Engineer: The target is a putative transcriptional regulator.

Target sequence: MKDIFKALNDDTRREILELLKKEDLTAGEIADNFRISKPSISHHLDILQRADLISGEKKGQFIHYSINTTILDDVFTWLLTLKK

Starting minibinder: HIYSDKELEEALEYITRNAFKAYKELLEKERGRPVEFSERMLRMIDALARWFAKKFLEFLRRKKISISKEELYIALFFLRYYFMEAVKEDEDQ

Structure prediction before any mutation:
């Protein structure tokens, strides 16, 4: 749980997740959206993947990243249990 | 009741204005020492809480989950608390 909140503590990482809600993308495609280097994007993707917020699947010569909606839904379900 | 974006903003503003003392007390109890937040950190926390609260509202709409006003405010309180904890822990490291 703490890793998820830490992973979300960056504007770029949240924007990456917004992109991945629309479609699965490679690191290069994600990097094209941010005007920052591919190594910098790879660092952000590693943090998101370690928190299970995204998954990578090798398709051909490239890794395609997808958002892990189950993790976010689990966080939100957990928040609903905190009542009373 | 399924909340509008306006109702979410009102809840966020209320929590931000009225819960900071509670947040500080919880964090200081957890860490065993005084905790301070810079204006920069508070702006980051506000952005994080707002972003996540919108995703929470989208989740409620998508799952067609109806919650009470009390349940909404409790969820937003703890959401902001965990971001405050995460921001402070990152600064300390």
């Amino acid at each position: 749980m703490k890793d998820i909140f830490k992973a979300l503590n960056d504007d770029t990482r949240r924007e990456i997740l917004e992109l991945l809600k629309k479609e699965d993308l490679t690191a290069g495609e994600i990097a094209d959206n941010f005007r920052i280097s591919k190594p910098s994007i790879s660092h952000h993707l590693d943090i998101l993947q370690r928190a299970d917020l995204i998954s990578g699947e090798k398709k051909g010569q490239f890794i395609h990243y997808s958002i892990n909606t189950t993790i976010l839904d689990d966080v939100f379900t957990w928040l609903l249990t905190l009542k009373k | 009741h399924i909340y509008s974006d306006k109702e979410l903003e009102e809840a966020l503003e209320y929590i931000t204005r009225n819960a900071f003392k509670a947040y500080k007390e919880l964090l200081e109890k957890e860490r065993g020492r005084p905790v301070e937040f810079s204006e920069r950190m508070l702006r980051m926390i506000d952005a994080l809480a707002r972003w996540f609260a919108k995703k929470f509202l989208e989740f409620l709409r998508r799952k067609k989950i109806s919650i009470s006003k009390e349940e909404l405010y409790i969820a937003l309180f703890f959401l902001r608390y965990y971001f405050m904890e995460a921001v402070k822990e990152d600064e300390d490291q």

Analyst: All structures and outcomes here are computational predictions about the interface, not measurements.

Engineer: What does L to R at position 60, in the binder's second helix, do?

Analyst: Predicted binding is weaker, so the starting design remains the baseline. Leucine rests against target L80, probably a poor neighbor for a charge, but the arginine candidate has no reliable bound arrangement to inspect.

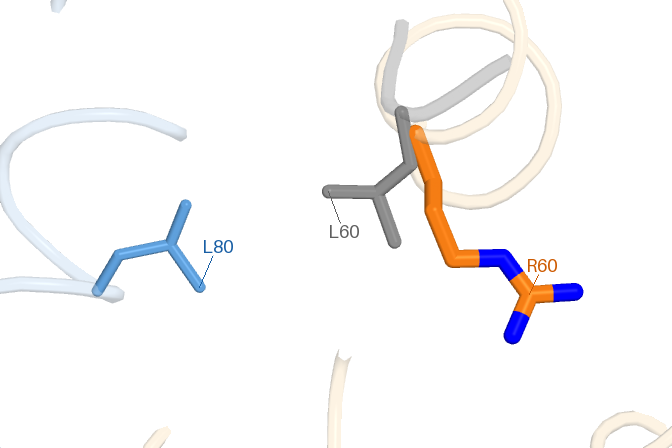
L to R at position 60 beside target L80, with the old side chain gray, the new one orange and target residues blue. Each close-up shows one of several predicted models, with close polar atoms joined by dashes; some don't hold up in repeat predictions, and the text doesn't count them.

Engineer: How about W to Y at position 51 with E to Q at position 89?

Analyst: Expected affinity is about the same, and the baseline stays. Tyrosine keeps tryptophan's packing against target L8 and R14 but loses the hydrogen bond to E18. In helix 3, glutamine gives up salt bridges to target K2 and K6 while still touching K6.

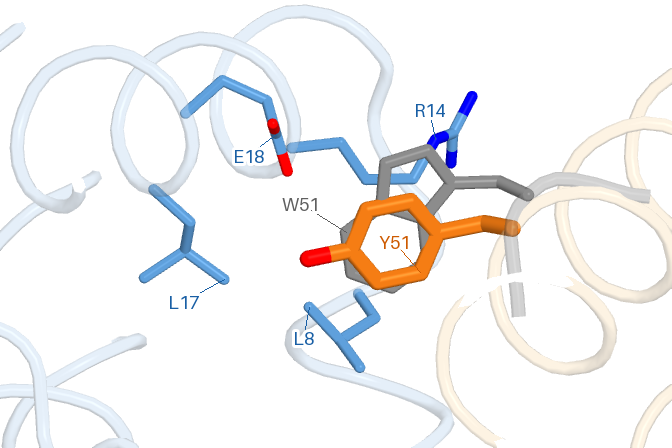
W to Y at position 51, with target L8, R14, L17 and E18.

Engineer: And Y to L at position 23 with F to Y at position 78?

Analyst: Predicted binding is much stronger, making this the baseline. Position 23, in helix 1, has no steady target contact either way. In helix 3, tyrosine preserves the contact with target L82 and adds a hydrogen bond to the K83 backbone. That bond may help, but neither substitution is tested alone.

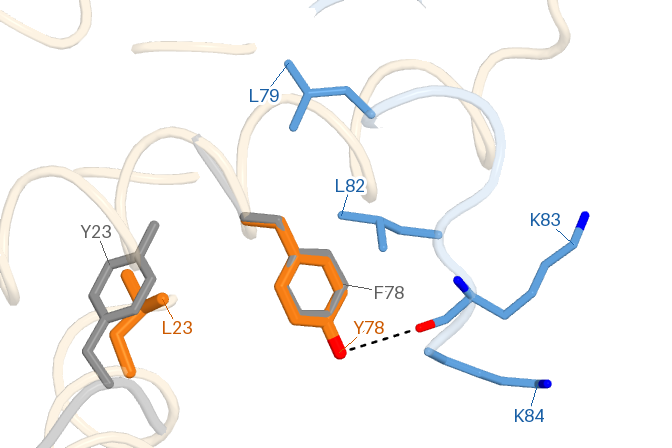
F to Y at position 78 and Y to L at position 23, with target L79, L82, K83 and K84.

Engineer: What about D to T at position 90, in helix 3?

Analyst: Predicted affinity hardly moves, so aspartate stays. Both residues hydrogen-bond to target N9, suggesting that this contact needs no charge.

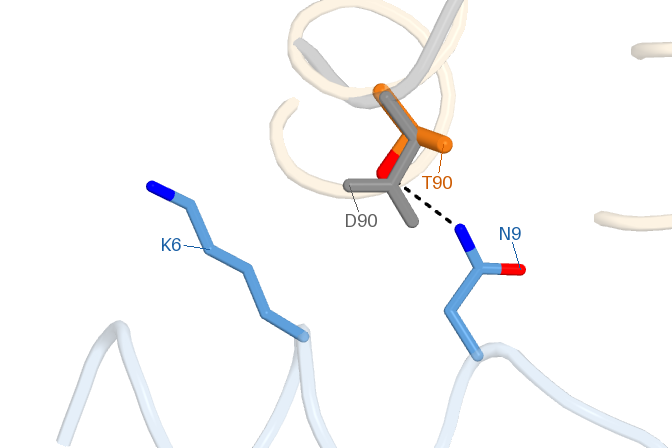
D to T at position 90, near target K6 and N9.

Engineer: Suppose we combine E to W at position 89 and D to Y at position 90?

Analyst: The pair is expected to reduce affinity and is dropped. Tryptophan replaces salt bridges to target K2 and K6 with packing on K6, while tyrosine only grazes N9, losing the hydrogen bond. Bulky rings seem a poor trade for polar contacts here.

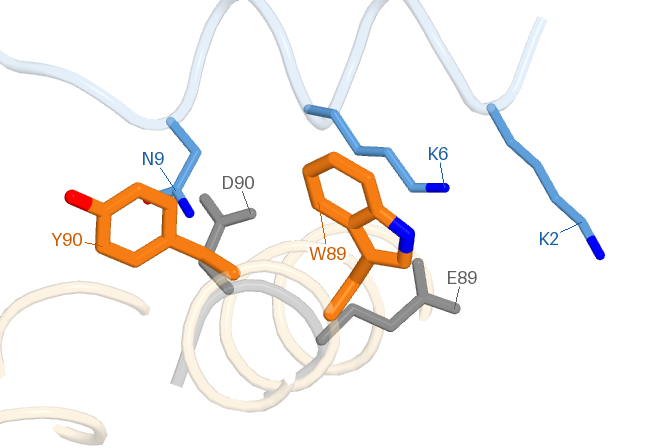
E to W at position 89 and D to Y at position 90, with target K2, K6 and N9.

Engineer: What happens with Y to R at position 82, in helix 3?

Analyst: Predicted binding is similar, and tyrosine stays. Arginine loses target W78 but still lies against F5, perhaps using its long hydrocarbon stem in place of the ring.

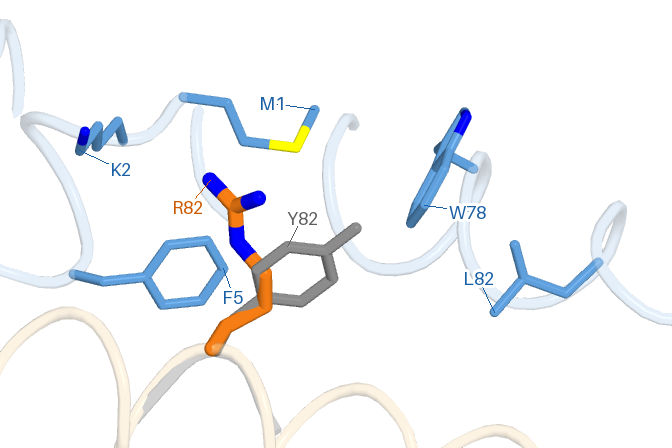
Y to R at position 82, with target residues including F5 and W78.

Engineer: And next door, F to R at position 83?

Analyst: That is expected to reduce affinity sharply, so it is set aside. Phenylalanine contacts target F5 and L8, whereas the arginine candidate cannot be placed with confidence. A long, charged side chain may be hard to accommodate at this nonpolar patch.

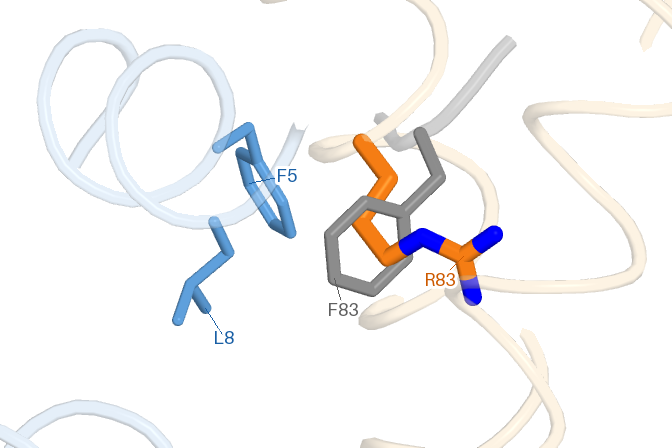
F to R at position 83, beside target F5 and L8.

Engineer: How do L to H at position 48 and Y to D at position 78 fare together?

Analyst: Predicted binding is far weaker, and neither is kept. In helix 2, histidine retains leucine's contacts with target N9 and R14 and adds hydrogen bonds to them. Aspartate loses tyrosine's bond to the target K83 backbone and only brushes L79 and L82. A charge beside those leucines may be costly, though the substitutions' effects cannot be separated.

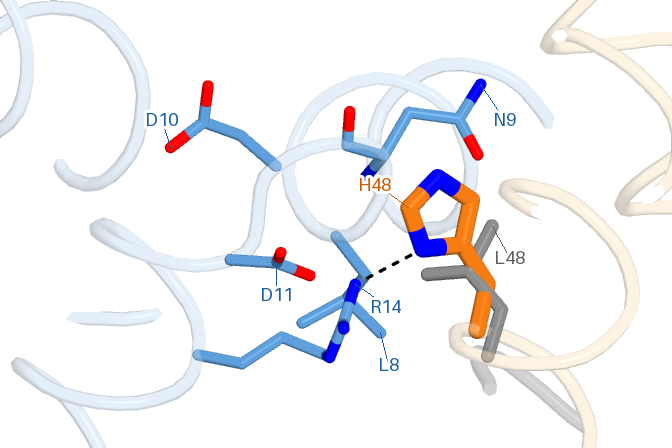
L to H at position 48, with target residues including L8, N9 and R14.

Engineer: What about W to G at position 51?

Analyst: Expected affinity falls steeply, so tryptophan stays. Glycine loses the packing against target L8 and R14 and the hydrogen bond to E18. Salt bridges from binder K55 and E58 to target E18 and K21 also disappear. Glycine's flexibility may unsettle helix 2 as well.

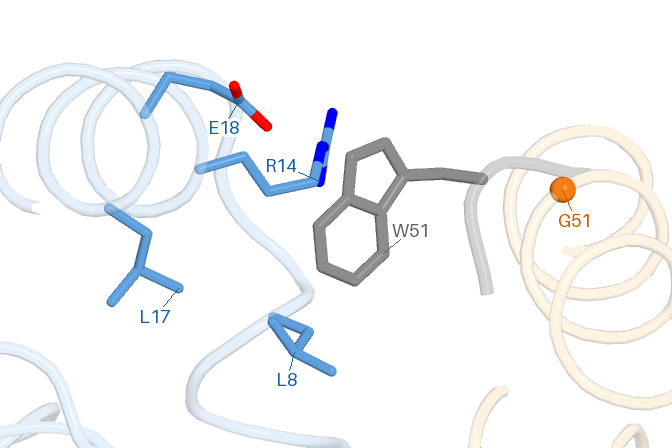
W to G at position 51, with target L8, R14, L17 and E18.

Engineer: Further along that helix, what does F to S at position 59 do?

Analyst: It is expected to reduce affinity, leaving the baseline in place. Phenylalanine lies against target D73 and F76. Serine hydrogen-bonds to D73 and still touches F76, but probably covers too little surface to replace the ring.

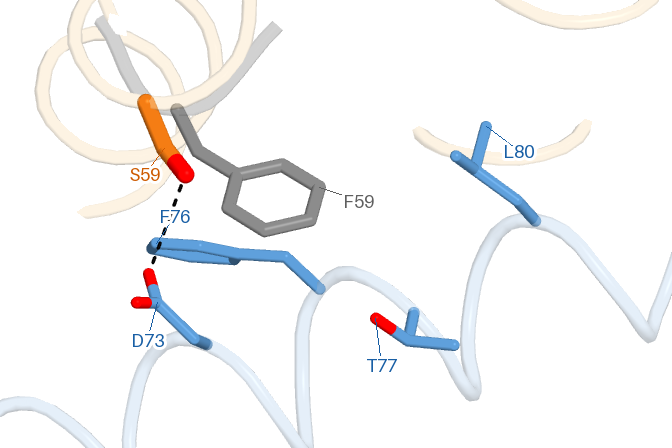
F to S at position 59, near target D73, F76, T77 and L80.

Engineer: And K to N at position 55?

Analyst: Predicted binding is essentially unchanged, so lysine stays. Asparagine loses the salt bridge to target E18 but replaces a like-charge encounter with target K21 with a hydrogen bond, keeping contact with F76. Those effects may cancel.

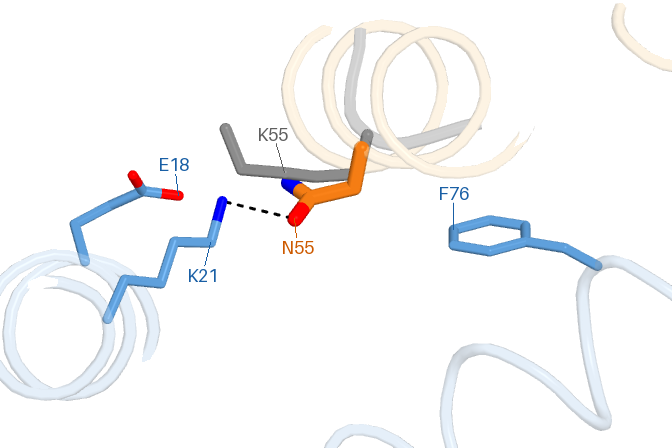
K to N at position 55, with target E18, K21 and F76.

Engineer: What comes of I to E at position 74, in helix 3?

Analyst: It is expected to enhance affinity, and this candidate becomes the baseline. Isoleucine touches target L82 and K83. Glutamate gives up L82 but stays against K83 and forms a salt bridge with it, the likely source of the gain.

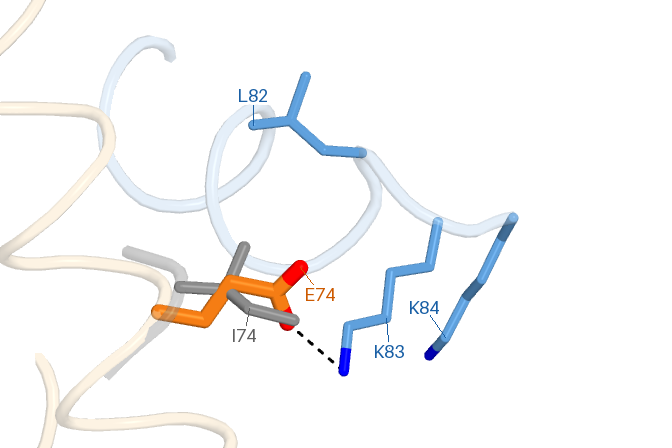
I to E at position 74, beside target L82, K83 and K84.

Engineer: How about F to S at position 83?

Analyst: Predicted binding is stronger, so serine joins the baseline. It only skims target F5, where phenylalanine makes firm contact, so its own contacts do not explain the gain. Elsewhere, binder F52, A75 and Y82 newly reach target I4, L79 and M1, respectively. A small residue may let the helices settle in a way that phenylalanine and arginine do not.

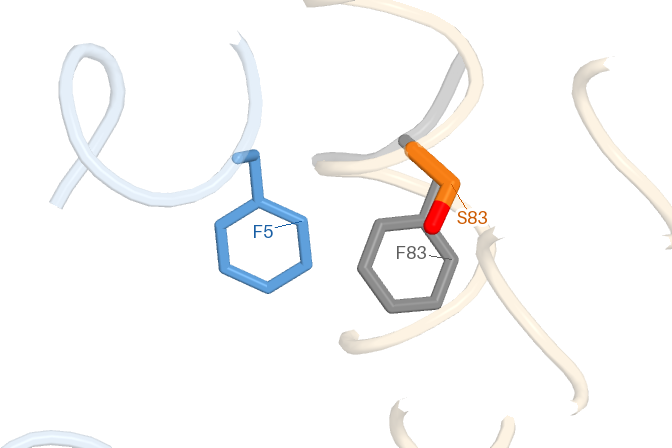
F to S at position 83, beside target F5.

Engineer: What about Y to M at position 78 with E to Q at position 89?

Analyst: Expected affinity is about level, and neither is adopted. Tyrosine now sits against target L79, L82 and K83, while methionine scarcely reaches L79. Glutamine again trades the salt bridges for packing against target K6. The contacts do not explain why these losses cost so little.

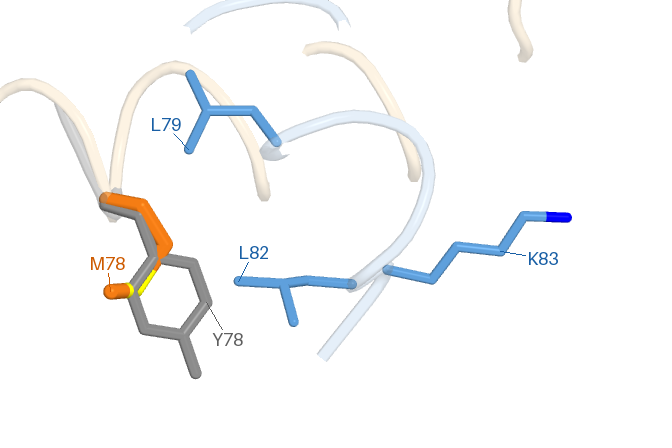
Y to M at position 78, with target L79, L82 and K83.

Engineer: And F to Y at position 52, in helix 2?

Analyst: Predicted binding is much weaker, so phenylalanine stays. It nestles among target I4, F5, L8 and F76, whereas tyrosine keeps only F5 and L8. The added hydroxyl probably fits badly in this hydrophobic pocket, where it finds no target hydrogen-bond partner.

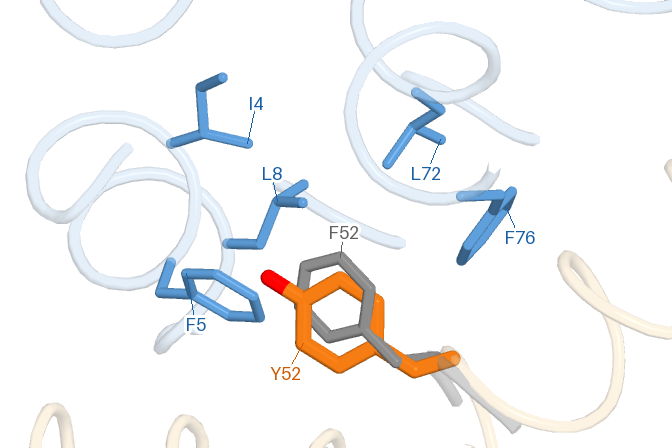
F to Y at position 52, among target I4, F5, L8, L72 and F76.

Engineer: What does M to E at position 44 do?

Analyst: It makes little difference to predicted binding and is not kept. Either side chain only grazes target N9, suggesting that this part of helix 2 is peripheral.

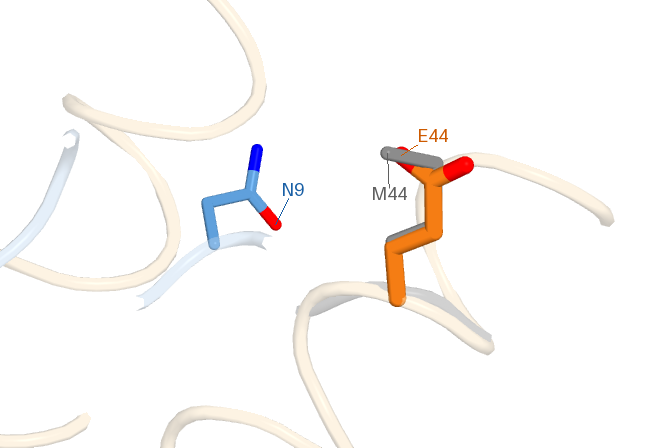
M to E at position 44, near target N9.

Engineer: Suppose we pair F to Y at position 59 with L to W at position 79?

Analyst: Together they are expected to reduce affinity, so the baseline holds. Tyrosine keeps target D73 and F76 and adds a hydrogen bond to T77. In helix 3, tryptophan keeps target F5 and L79 and adds V75 and F76. However, binder A75 loses target L79, and binder Y82 loses target W78. Extra bulk may displace neighbors, but neither substitution can be singled out.

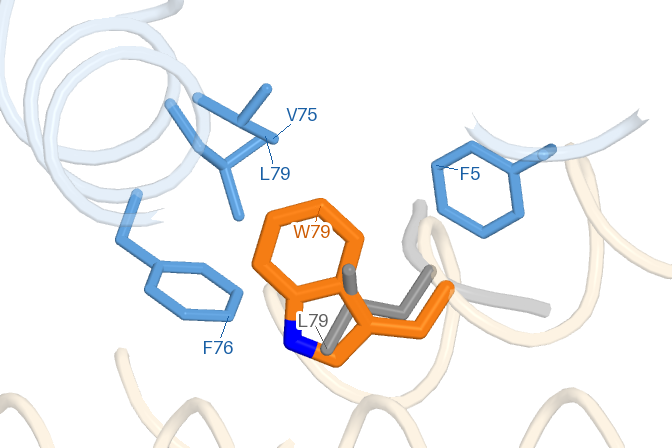
L to W at binder position 79, with target F5, V75, F76 and L79.

Engineer: How about F to M at position 59?

Analyst: Predicted affinity is comparable, and phenylalanine stays. Methionine preserves the packing against target D73 and F76. Given serine's result, nonpolar bulk seems to matter more here than aromaticity.

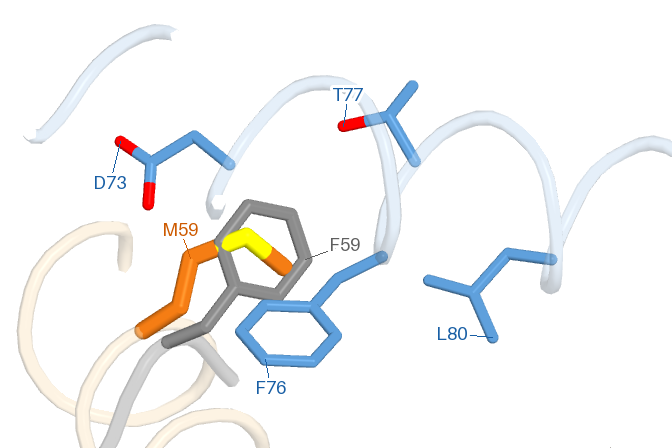
F to M at position 59, near target D73, F76, T77 and L80.

Engineer: And W to Y at position 51 on its own?

Analyst: Predicted binding holds steady, so tryptophan remains. Tyrosine loses target L17 and L72 but keeps L8, R14 and, this time, the hydrogen bond to E18. Either ring apparently supplies the surface that glycine lacks.

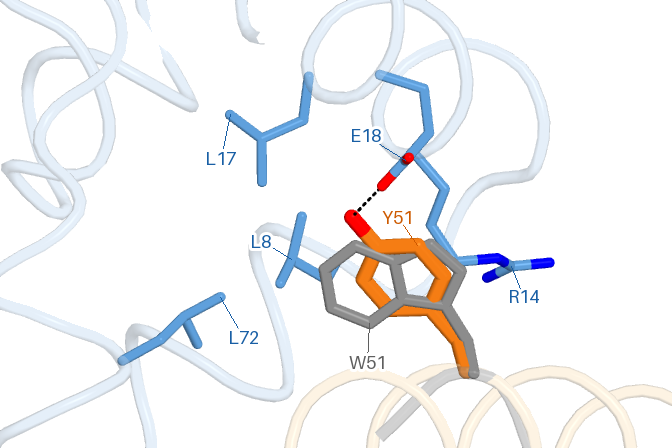
W to Y at position 51, with target L8, R14, L17, E18 and L72.

Engineer: Which candidate is best overall?

Analyst: The one carrying Y to L at position 23, I to E at position 74, F to Y at position 78 and F to S at position 83. Its interface is confidently modelled, and its predicted binding is far stronger than the starting design's.

Final sequence: HIYSDKELEEALEYITRNAFKALKELLEKERGRPVEFSERMLRMIDALARWFAKKFLEFLRRKKISISKEELYEALFYLRYYSMEAVKEDEDQ

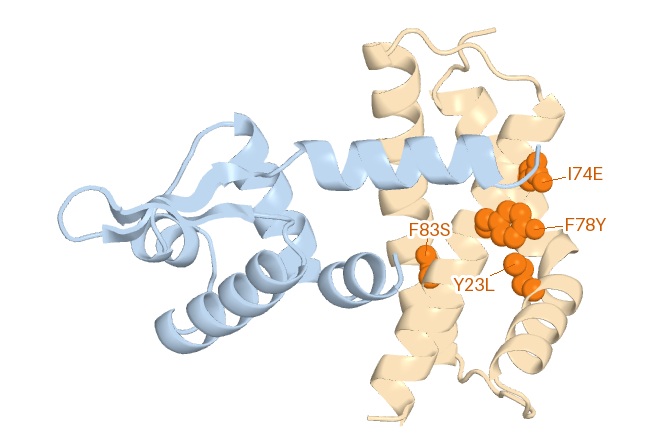
The final complex, with the target pale blue, the binder pale orange and side chains that differ from the start as orange spheres.

Engineer: So what does this target want from a binder?

Analyst: On helix 2, the predictions favor an aromatic ring at position 51 against target L8 and R14, phenylalanine at 52 in the hydrophobic pocket, and a large nonpolar residue at 59 against target F76. On helix 3, they favor glutamate at 74 beside target K83 and a small residue, serine, at 83. Tyrosine at 78 is favored together with leucine at 23, though its own share is uncertain. Binder positions 44, 55 and 82 tolerate the substitutions tried, and 89 and 90 accept neutral polar residues.

The predictions argue against glycine at 51, tyrosine at 52, serine at 59 and arginine at 60 or 83. As pairs, they also disfavor histidine at 48 with aspartate at 78, tyrosine at 59 with tryptophan at 79, and large aromatics at 89 and 90.